Client: The target is a PhnB-like domain-containing protein from Naegleria, possibly a single domain of it: MSQLALHPYLFFPGNCHEAMNYYQSILGGKLQILKADEEAEKRCPSMKGKVMHSCLQLDSGNVLQGSDDPNNSQVTHSGFSLSITAKSVEEGEKLFQALSNDGKVTMAFGKTSFSAGFGTCKDKYGVGWMVYVCTGNQSVSTTQ

The starting nanobody, numbered sequentially along its chain, is: EVQLVESGGGLVQAGGSLRLSCVASGIGANLFVMAWYRQPPGNERDWVATIAPAWTVYADSVKGRFTVSRDNAKNTLYLQMNSLEPEDTATYYCWDYMNKIWGQGTLVTVSS

Here is the predicted structure of the unmutated complex.
Amino acid sequence: MSQLALHPYLFFPGNCHEAMNYYQSILGGKLQILKADEEAEKRCPSMKGKVMHSCLQLDSGNVLQGSDDPNNSQVTHSGFSLSITAKSVEEGEKLFQALSNDGKVTMAFGKTSFSAGFGTCKDKYGVGWMVYVCTGNQSVSTTQ
Amino acid sequence: EVQLVESGGGLVQAGGSLRLSCVASGIGANLFVMAWYRQPPGNERDWVATIAPAWTVYADSVKGRFTVSRDNAKNTLYLQMNSLEPEDTATYYCWDYMNKIWGQGTLVTVSS
């Protein structure tokens, strides 16, 4: 029985190259980008500068993929968020600040009943994120 | 090693139809981001269409007449060619962007 893999695949209206480089700068990992070839661009101007496929493989083995959609200029990232688990509050703060930069904070990063650090945002590309600090067996915290 | 084999080419009258197949085989074979290209006699290869996971785009010269599809269960990429014109005469190749490999080609001849 083969092991299933599940990866998010994001679509962008033409800025996939910029977005995926941005995510690599924040998350690290190995980024591969496949752009439209020159012959396709000659015959189809809407392919110019478009990313046909990209793959960001994190050191953890998790994968984030994406491409531009040359047929759709109206891309909305709704109904989901990408969740990142940080190992410390310091790491979580850095990730959250970077992801929310030039975007919108939807829940400020801070301590909650279930995490030493949690926050949610929309990044500058409209993609939703949760940054969650997991420091081992701590599942609920009651502050006294 | 991935291999691509095209088939379905042949001689057809103008206005006719043909369906080309491209079967991918070997370890690592997939149909993730693929293209059809064609090389008219005495000319350079020319892009026909690209198919990606969620979209397909066509060269203006074939839009509305050609359709790319795939059958992942058979690991096969298709090119349905309708309303063929003599200008469509070429050797047709499939291209795998991920593995960077060409098929051997299949000749389509459209008679006037």

Consultant: All the structures and effects I describe come from a computational model, so they are plausible predictions that no measurement has confirmed.

Client: What does Y97I do in the nanobody's CDR3?

Consultant: It is expected to leave affinity about the same, so the starting design stays as the parent. The tyrosine rests against target L34 and M52, while isoleucine only grazes L34, K35 and D37. Binder W95 gains a hydrogen bond to target D37, which may offset the lost packing.

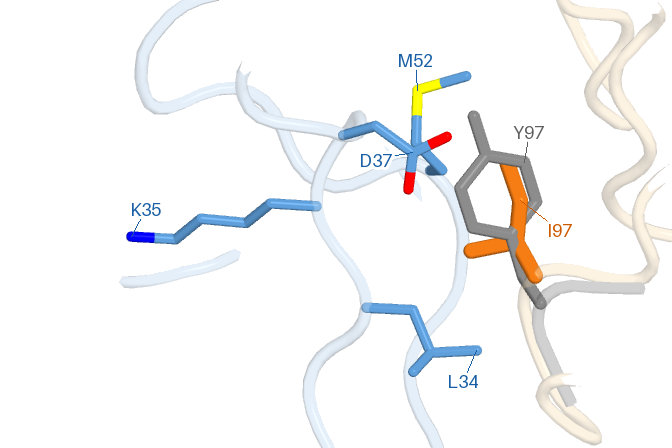
Y97I beside target L34, K35, D37 and M52, with the old side chain in gray, the new one in orange and target residues in blue. These views use one predicted model apiece and draw its polar contacts as dashes; the text follows the consensus of the predictions, so the two can differ.

Client: And P53G in CDR2 together with Y97N?

Consultant: That pair is expected to reduce affinity sharply and is dropped. In the parent, binder P53 leans on target Y9, and binder Y97 covers target L34 and M52. The variant has no reliable placement on the target. Losing proline's rigidity or tyrosine's hydrophobic surface could matter, but the two effects cannot be separated.

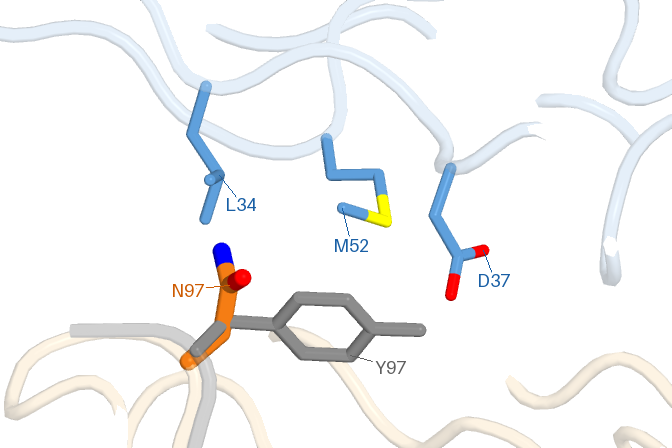
Y97N near target L34, D37 and M52, with the variant superimposed on the parent's pose.

Client: What about F32G in CDR1?

Consultant: No real change in affinity is expected, and the parent stands. The phenylalanine lies against target H53, whereas glycine makes no lasting contact. Meanwhile, binder W55 picks up a hydrogen bond to target S67. The ring at 32 appears dispensable here.

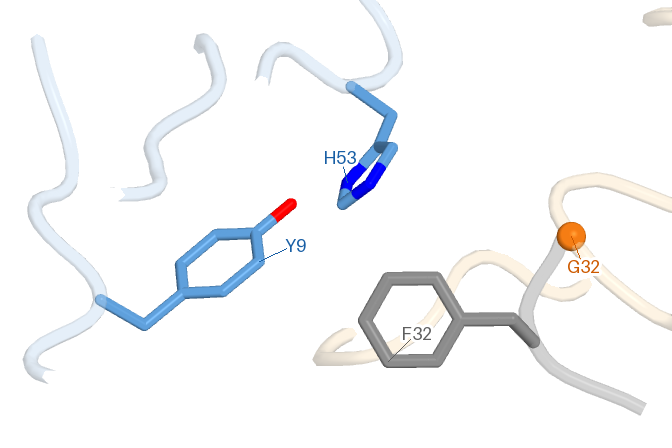
F32G with target Y9 and H53.

Client: How does W55D with T56I fare in CDR2?

Consultant: It is expected to reduce affinity greatly, and neither mutation is kept. Binder W55 nestles among target M47, M52 and P70 and hydrogen-bonds to the backbone of D68, while binder T56 has no consistent contact. The model cannot dock the variant with confidence. Putting a small, charged group where a large ring meets hydrophobic residues is the likelier cause, though T56I may contribute.

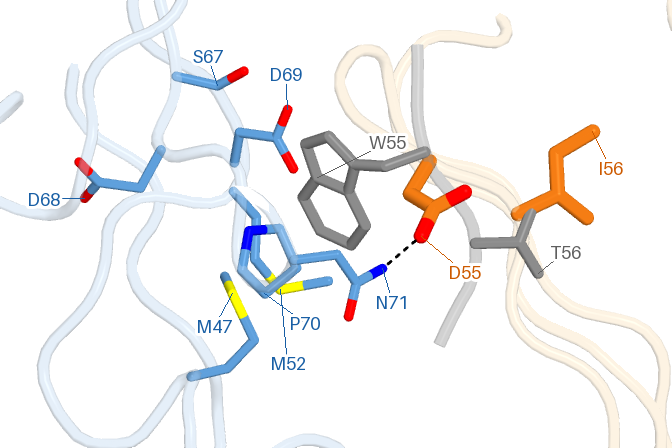
W55D and T56I with target M47, M52, S67, D68, D69, P70 and N71.

Client: What happens with Y58N, also in CDR2?

Consultant: This mutation is expected to enhance affinity, and the variant becomes the parent. Both side chains only brush target C44, so the effect seems indirect. Binder D60 gains a backbone-to-backbone hydrogen bond with target R43, and binder Y97 gains a hydrogen bond to target D37, although binder P53 loses its contact with target Y9. Removing the bulky ring may let the nanobody settle a little differently.

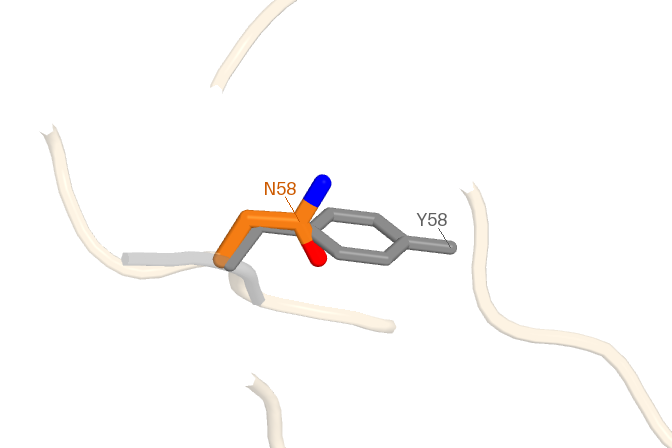
Y58N, with no target residue close enough to be drawn.

Client: And A54V in the same loop?

Consultant: Affinity is expected to hold steady, so A54 stays. Alanine and valine both sit against target F11, a natural partner for a nonpolar side chain. Binder F32 adds a contact with target Y9, without a clear overall benefit.

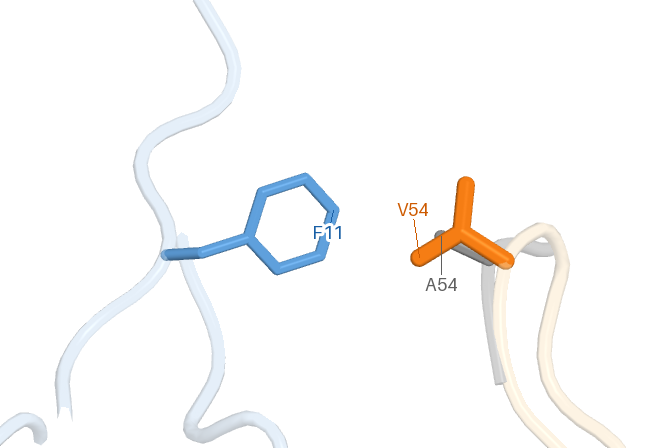
A54V beside target F11.

Client: What does A59Q do, further along CDR2?

Consultant: It is expected to make little difference to affinity and is not adopted. Either residue lies against R43, in a target helix. Glutamine could form hydrogen bonds, but no new one appears.

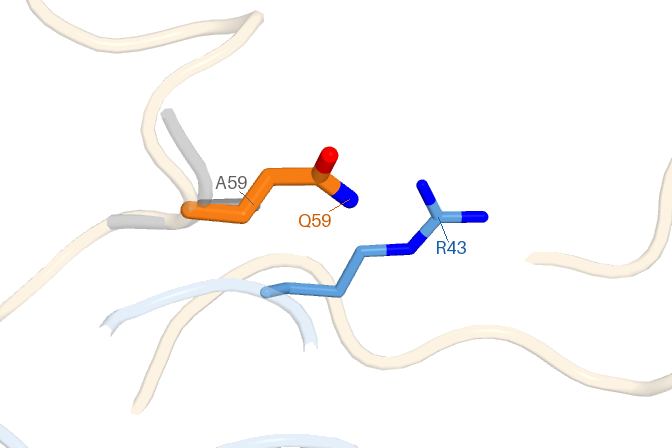
A59Q beside target R43.

Client: How about T50V in CDR2?

Consultant: T50V is expected to enhance affinity and joins Y58N in the parent. Threonine lightly touches target M52, and valine lightly touches both M47 and M52. The swap replaces a hydroxyl with a methyl while keeping nearly the same shape, which probably suits the greasy surroundings of two methionines.

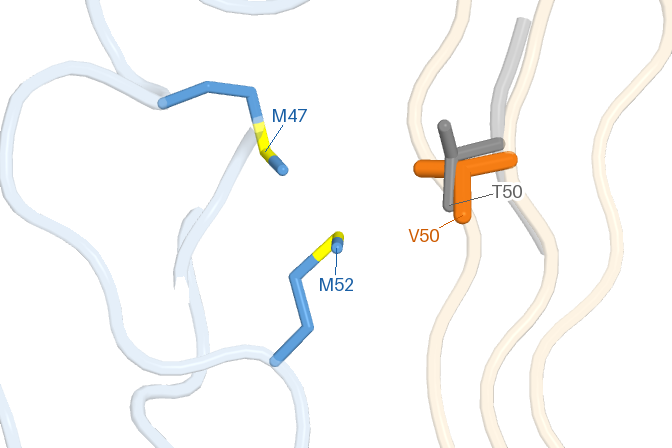
T50V with target M47 and M52.

Client: What about A54D?

Consultant: The model expects it to reduce affinity severely, so the parent is unchanged. Aspartate meets target F11 just as alanine does. Valine is tolerated here, so size alone is an unlikely explanation. More probably, a carboxylate pressed against an aromatic ring gives up water without finding a polar partner.

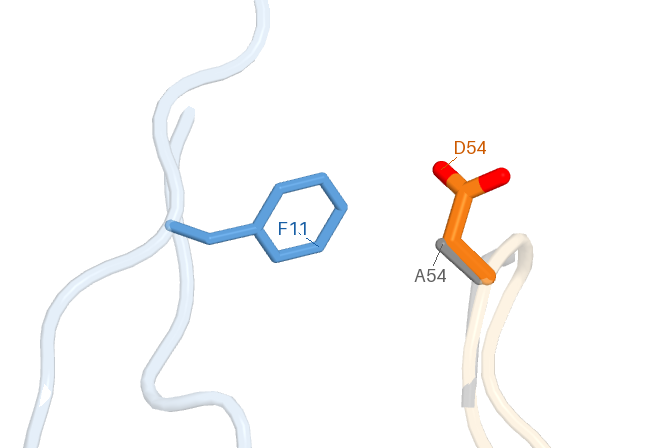
A54D beside target F11.

Client: And V57L in CDR2?

Consultant: It is expected to reduce affinity by a wide margin and is discarded. Leucine contacts the same target residues as valine: C44, M47 and P70. Elsewhere, binder W47 loses target E39, and the hydrogen bonds from binder D60 to target R43 and from binder Y97 to target D37 disappear. Binder P53 does regain target Y9. The longer side chain may act as a wedge that shifts the interface.

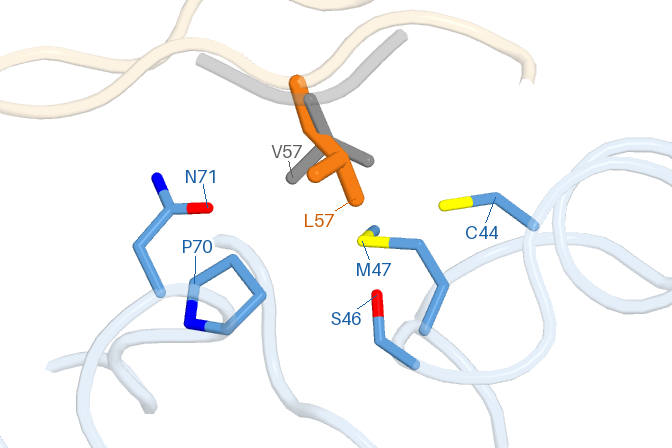
V57L with target C44, S46, M47, P70 and N71.

Client: What does T56D do?

Consultant: This variant is expected to reduce affinity, so T56 remains. In the current parent, residue 56 hydrogen-bonds through its backbone to target N71, and aspartate preserves that bond. The contacts therefore do not explain the loss. One possibility is repulsion from the acidic D68 and D69 in that stretch of the target.

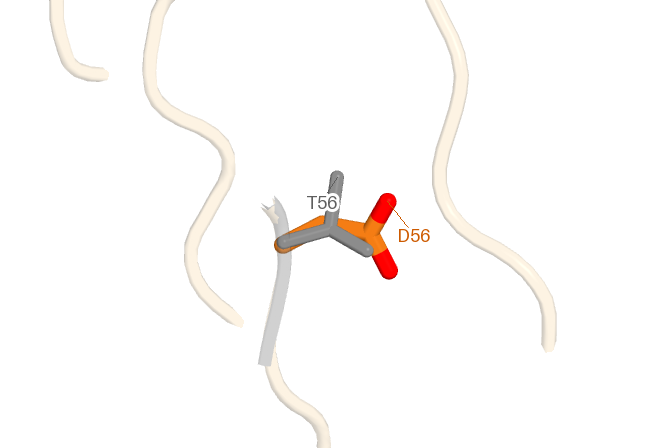
T56D, with no target residue close enough to be drawn.

Client: And T56H at the same position?

Consultant: With histidine, affinity is expected to stay much as it is, and the parent keeps threonine. The backbone bond to target N71 again persists. A larger, mostly neutral side chain is accepted, which fits the idea that aspartate's trouble is its charge.

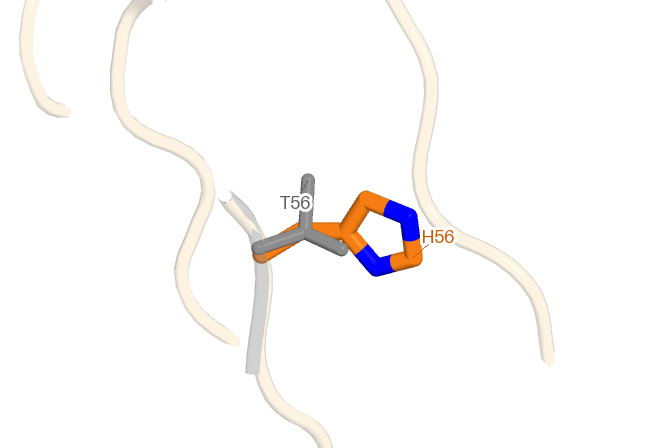
T56H, with no target residue close enough to be drawn.

Client: How does A54G fare?

Consultant: It is expected to enhance affinity and is carried forward. Alanine presses on target F11, while glycine only skims F11 and D69. Binder V33 gains contact with target H53 and binder P53 with target Y9, though binder W55 loses its hydrogen bond to the target's D68 backbone. Since valine does about as well as alanine, the benefit may come from glycine's backbone freedom more than from relieved crowding.

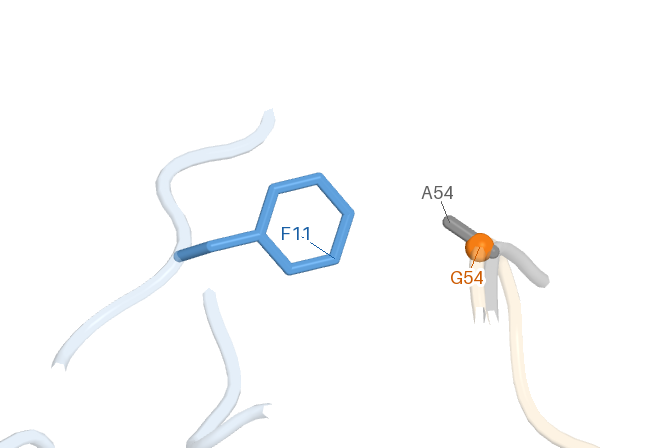
A54G beside target F11.

Client: What about F32S?

Consultant: No appreciable shift in affinity is expected, and F32 stays. Serine gives up the contact with target H53 and forms no stable replacement. As with glycine, removing this ring seems to cost little.

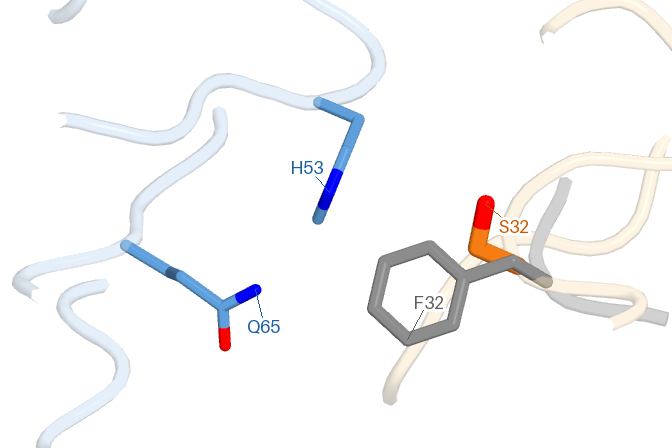
F32S with target H53 and Q65.

Client: And N99A in CDR3?

Consultant: Affinity is expected to be essentially unaffected, so the parent stands. Neither asparagine nor alanine engages the target consistently, leaving little at the interface to gain or lose.

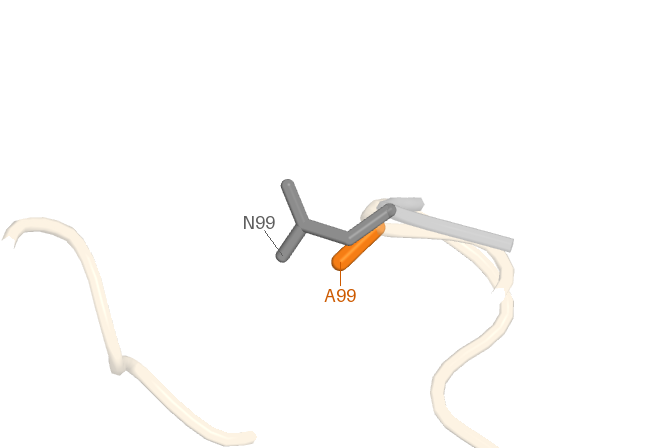
N99A, with no target residue close enough to be drawn.

Client: What happens with G54S?

Consultant: It is expected to reduce affinity markedly, and glycine is retained. Serine bears directly on target F11, which glycine only skims along with D69. The variant probably pays twice, by losing glycine's flexibility and by placing a hydroxyl against a nonpolar ring. That reading agrees with aspartate faring poorly here while alanine and valine are comparable.

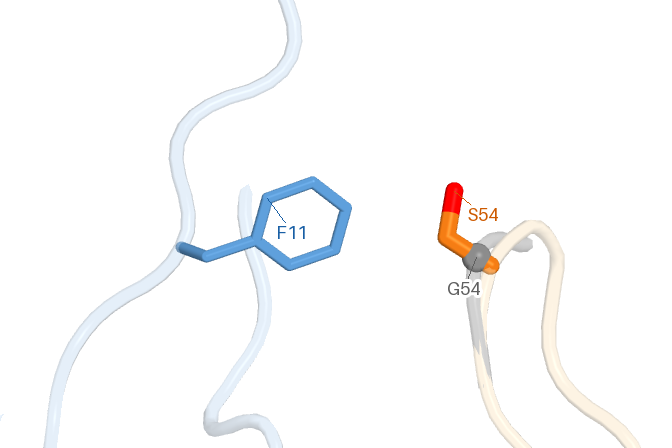
G54S beside target F11.

Client: How about F32Y together with V57A?

Consultant: The pair is expected to enhance affinity, and both mutations enter the parent. Tyrosine keeps the contact with target H53 and adds a hydrogen bond to target Q65. Alanine at 57 retains target M47 but lets go of C44 and P70. A smaller residue may ease the fit where leucine seems to crowd it, but neither mutation appears alone, so the credit cannot be assigned.

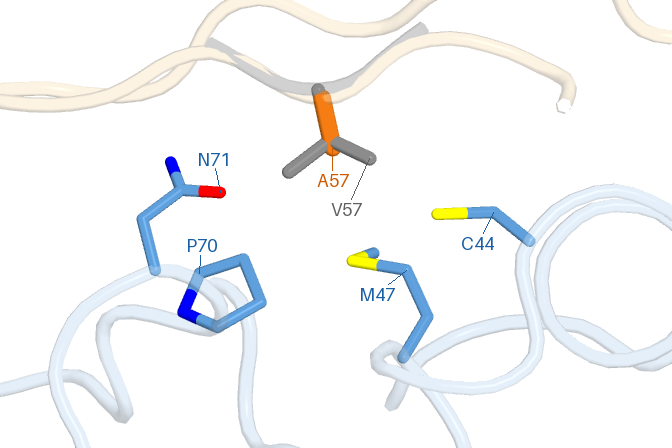
V57A with target C44, M47, P70 and N71.

Client: And Y32L?

Consultant: It is expected to leave affinity roughly level, so Y32 stays. Leucine still lies against target H53 but cannot hydrogen-bond to Q65. That bond thus looks inessential, which hints that V57A matters in the preceding pair without proving it.

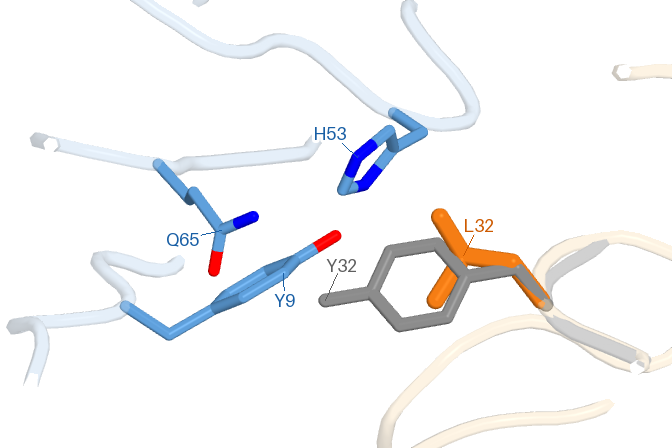
Y32L with target Y9, H53 and Q65.

Client: Which design comes out best overall?

Consultant: The one carrying F32Y, T50V, A54G, V57A and Y58N. It has a confidently modelled interface and is expected to enhance affinity greatly over the starting nanobody. Its sequence is: EVQLVESGGGLVQAGGSLRLSCVASGIGANLYVMAWYRQPPGNERDWVAVIAPGWTANADSVKGRFTVSRDNAKNTLYLQMNSLEPEDTATYYCWDYMNKIWGQGTLVTVSS

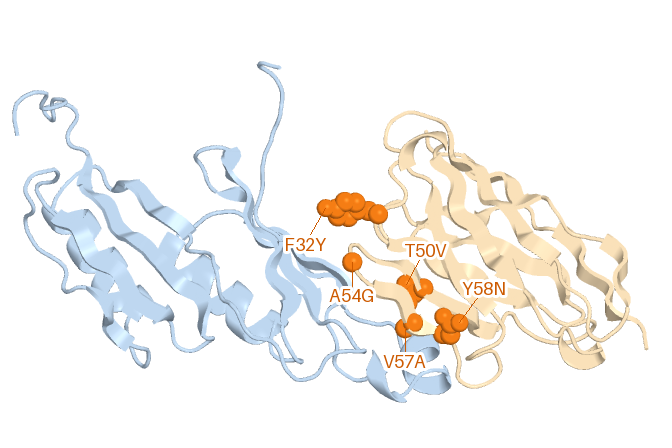
The whole final complex, with the target in pale blue, the binder in pale orange and side chains that differ from the start as orange spheres.

Client: So what does this target want from a binder?

Consultant: The predictions favor a hydrophobic core with polar contacts around it. Binder W55 supplies a large aromatic surface to target F11, M47, M52, D69 and P70, and hydrogen-bonds to S67. Binder V33 and Y97 cover the strand residues L34 and M52, while binder P53 meets target Y9 and binder M98 meets target H53.

The framework also takes part. Binder W47 lies along target E39, A40, R43 and C44. Binder D46 forms a salt bridge with target R43, though it also sits near the like-charged E39. Binder Y37 and Y97 hydrogen-bond to target D37, and the backbones of binder D60 and T56 bond to target R43 and N71, respectively. Several of these binder positions are never varied, so their importance is inferred from contacts alone.

Around W55, the predictions favor compact residues: valine at 50, glycine at 54, alanine at 57 (seen only alongside Y32) and asparagine over tyrosine at 58. Binder positions 32, 59 and 99 accept the alternatives tried, and 97 accepts isoleucine. The model disfavors aspartate or serine at 54 against target F11, aspartate at 56 and leucine at 57. It also argues against the paired changes W55D with T56I and P53G with Y97N, each of which strips hydrophobic contacts from the core.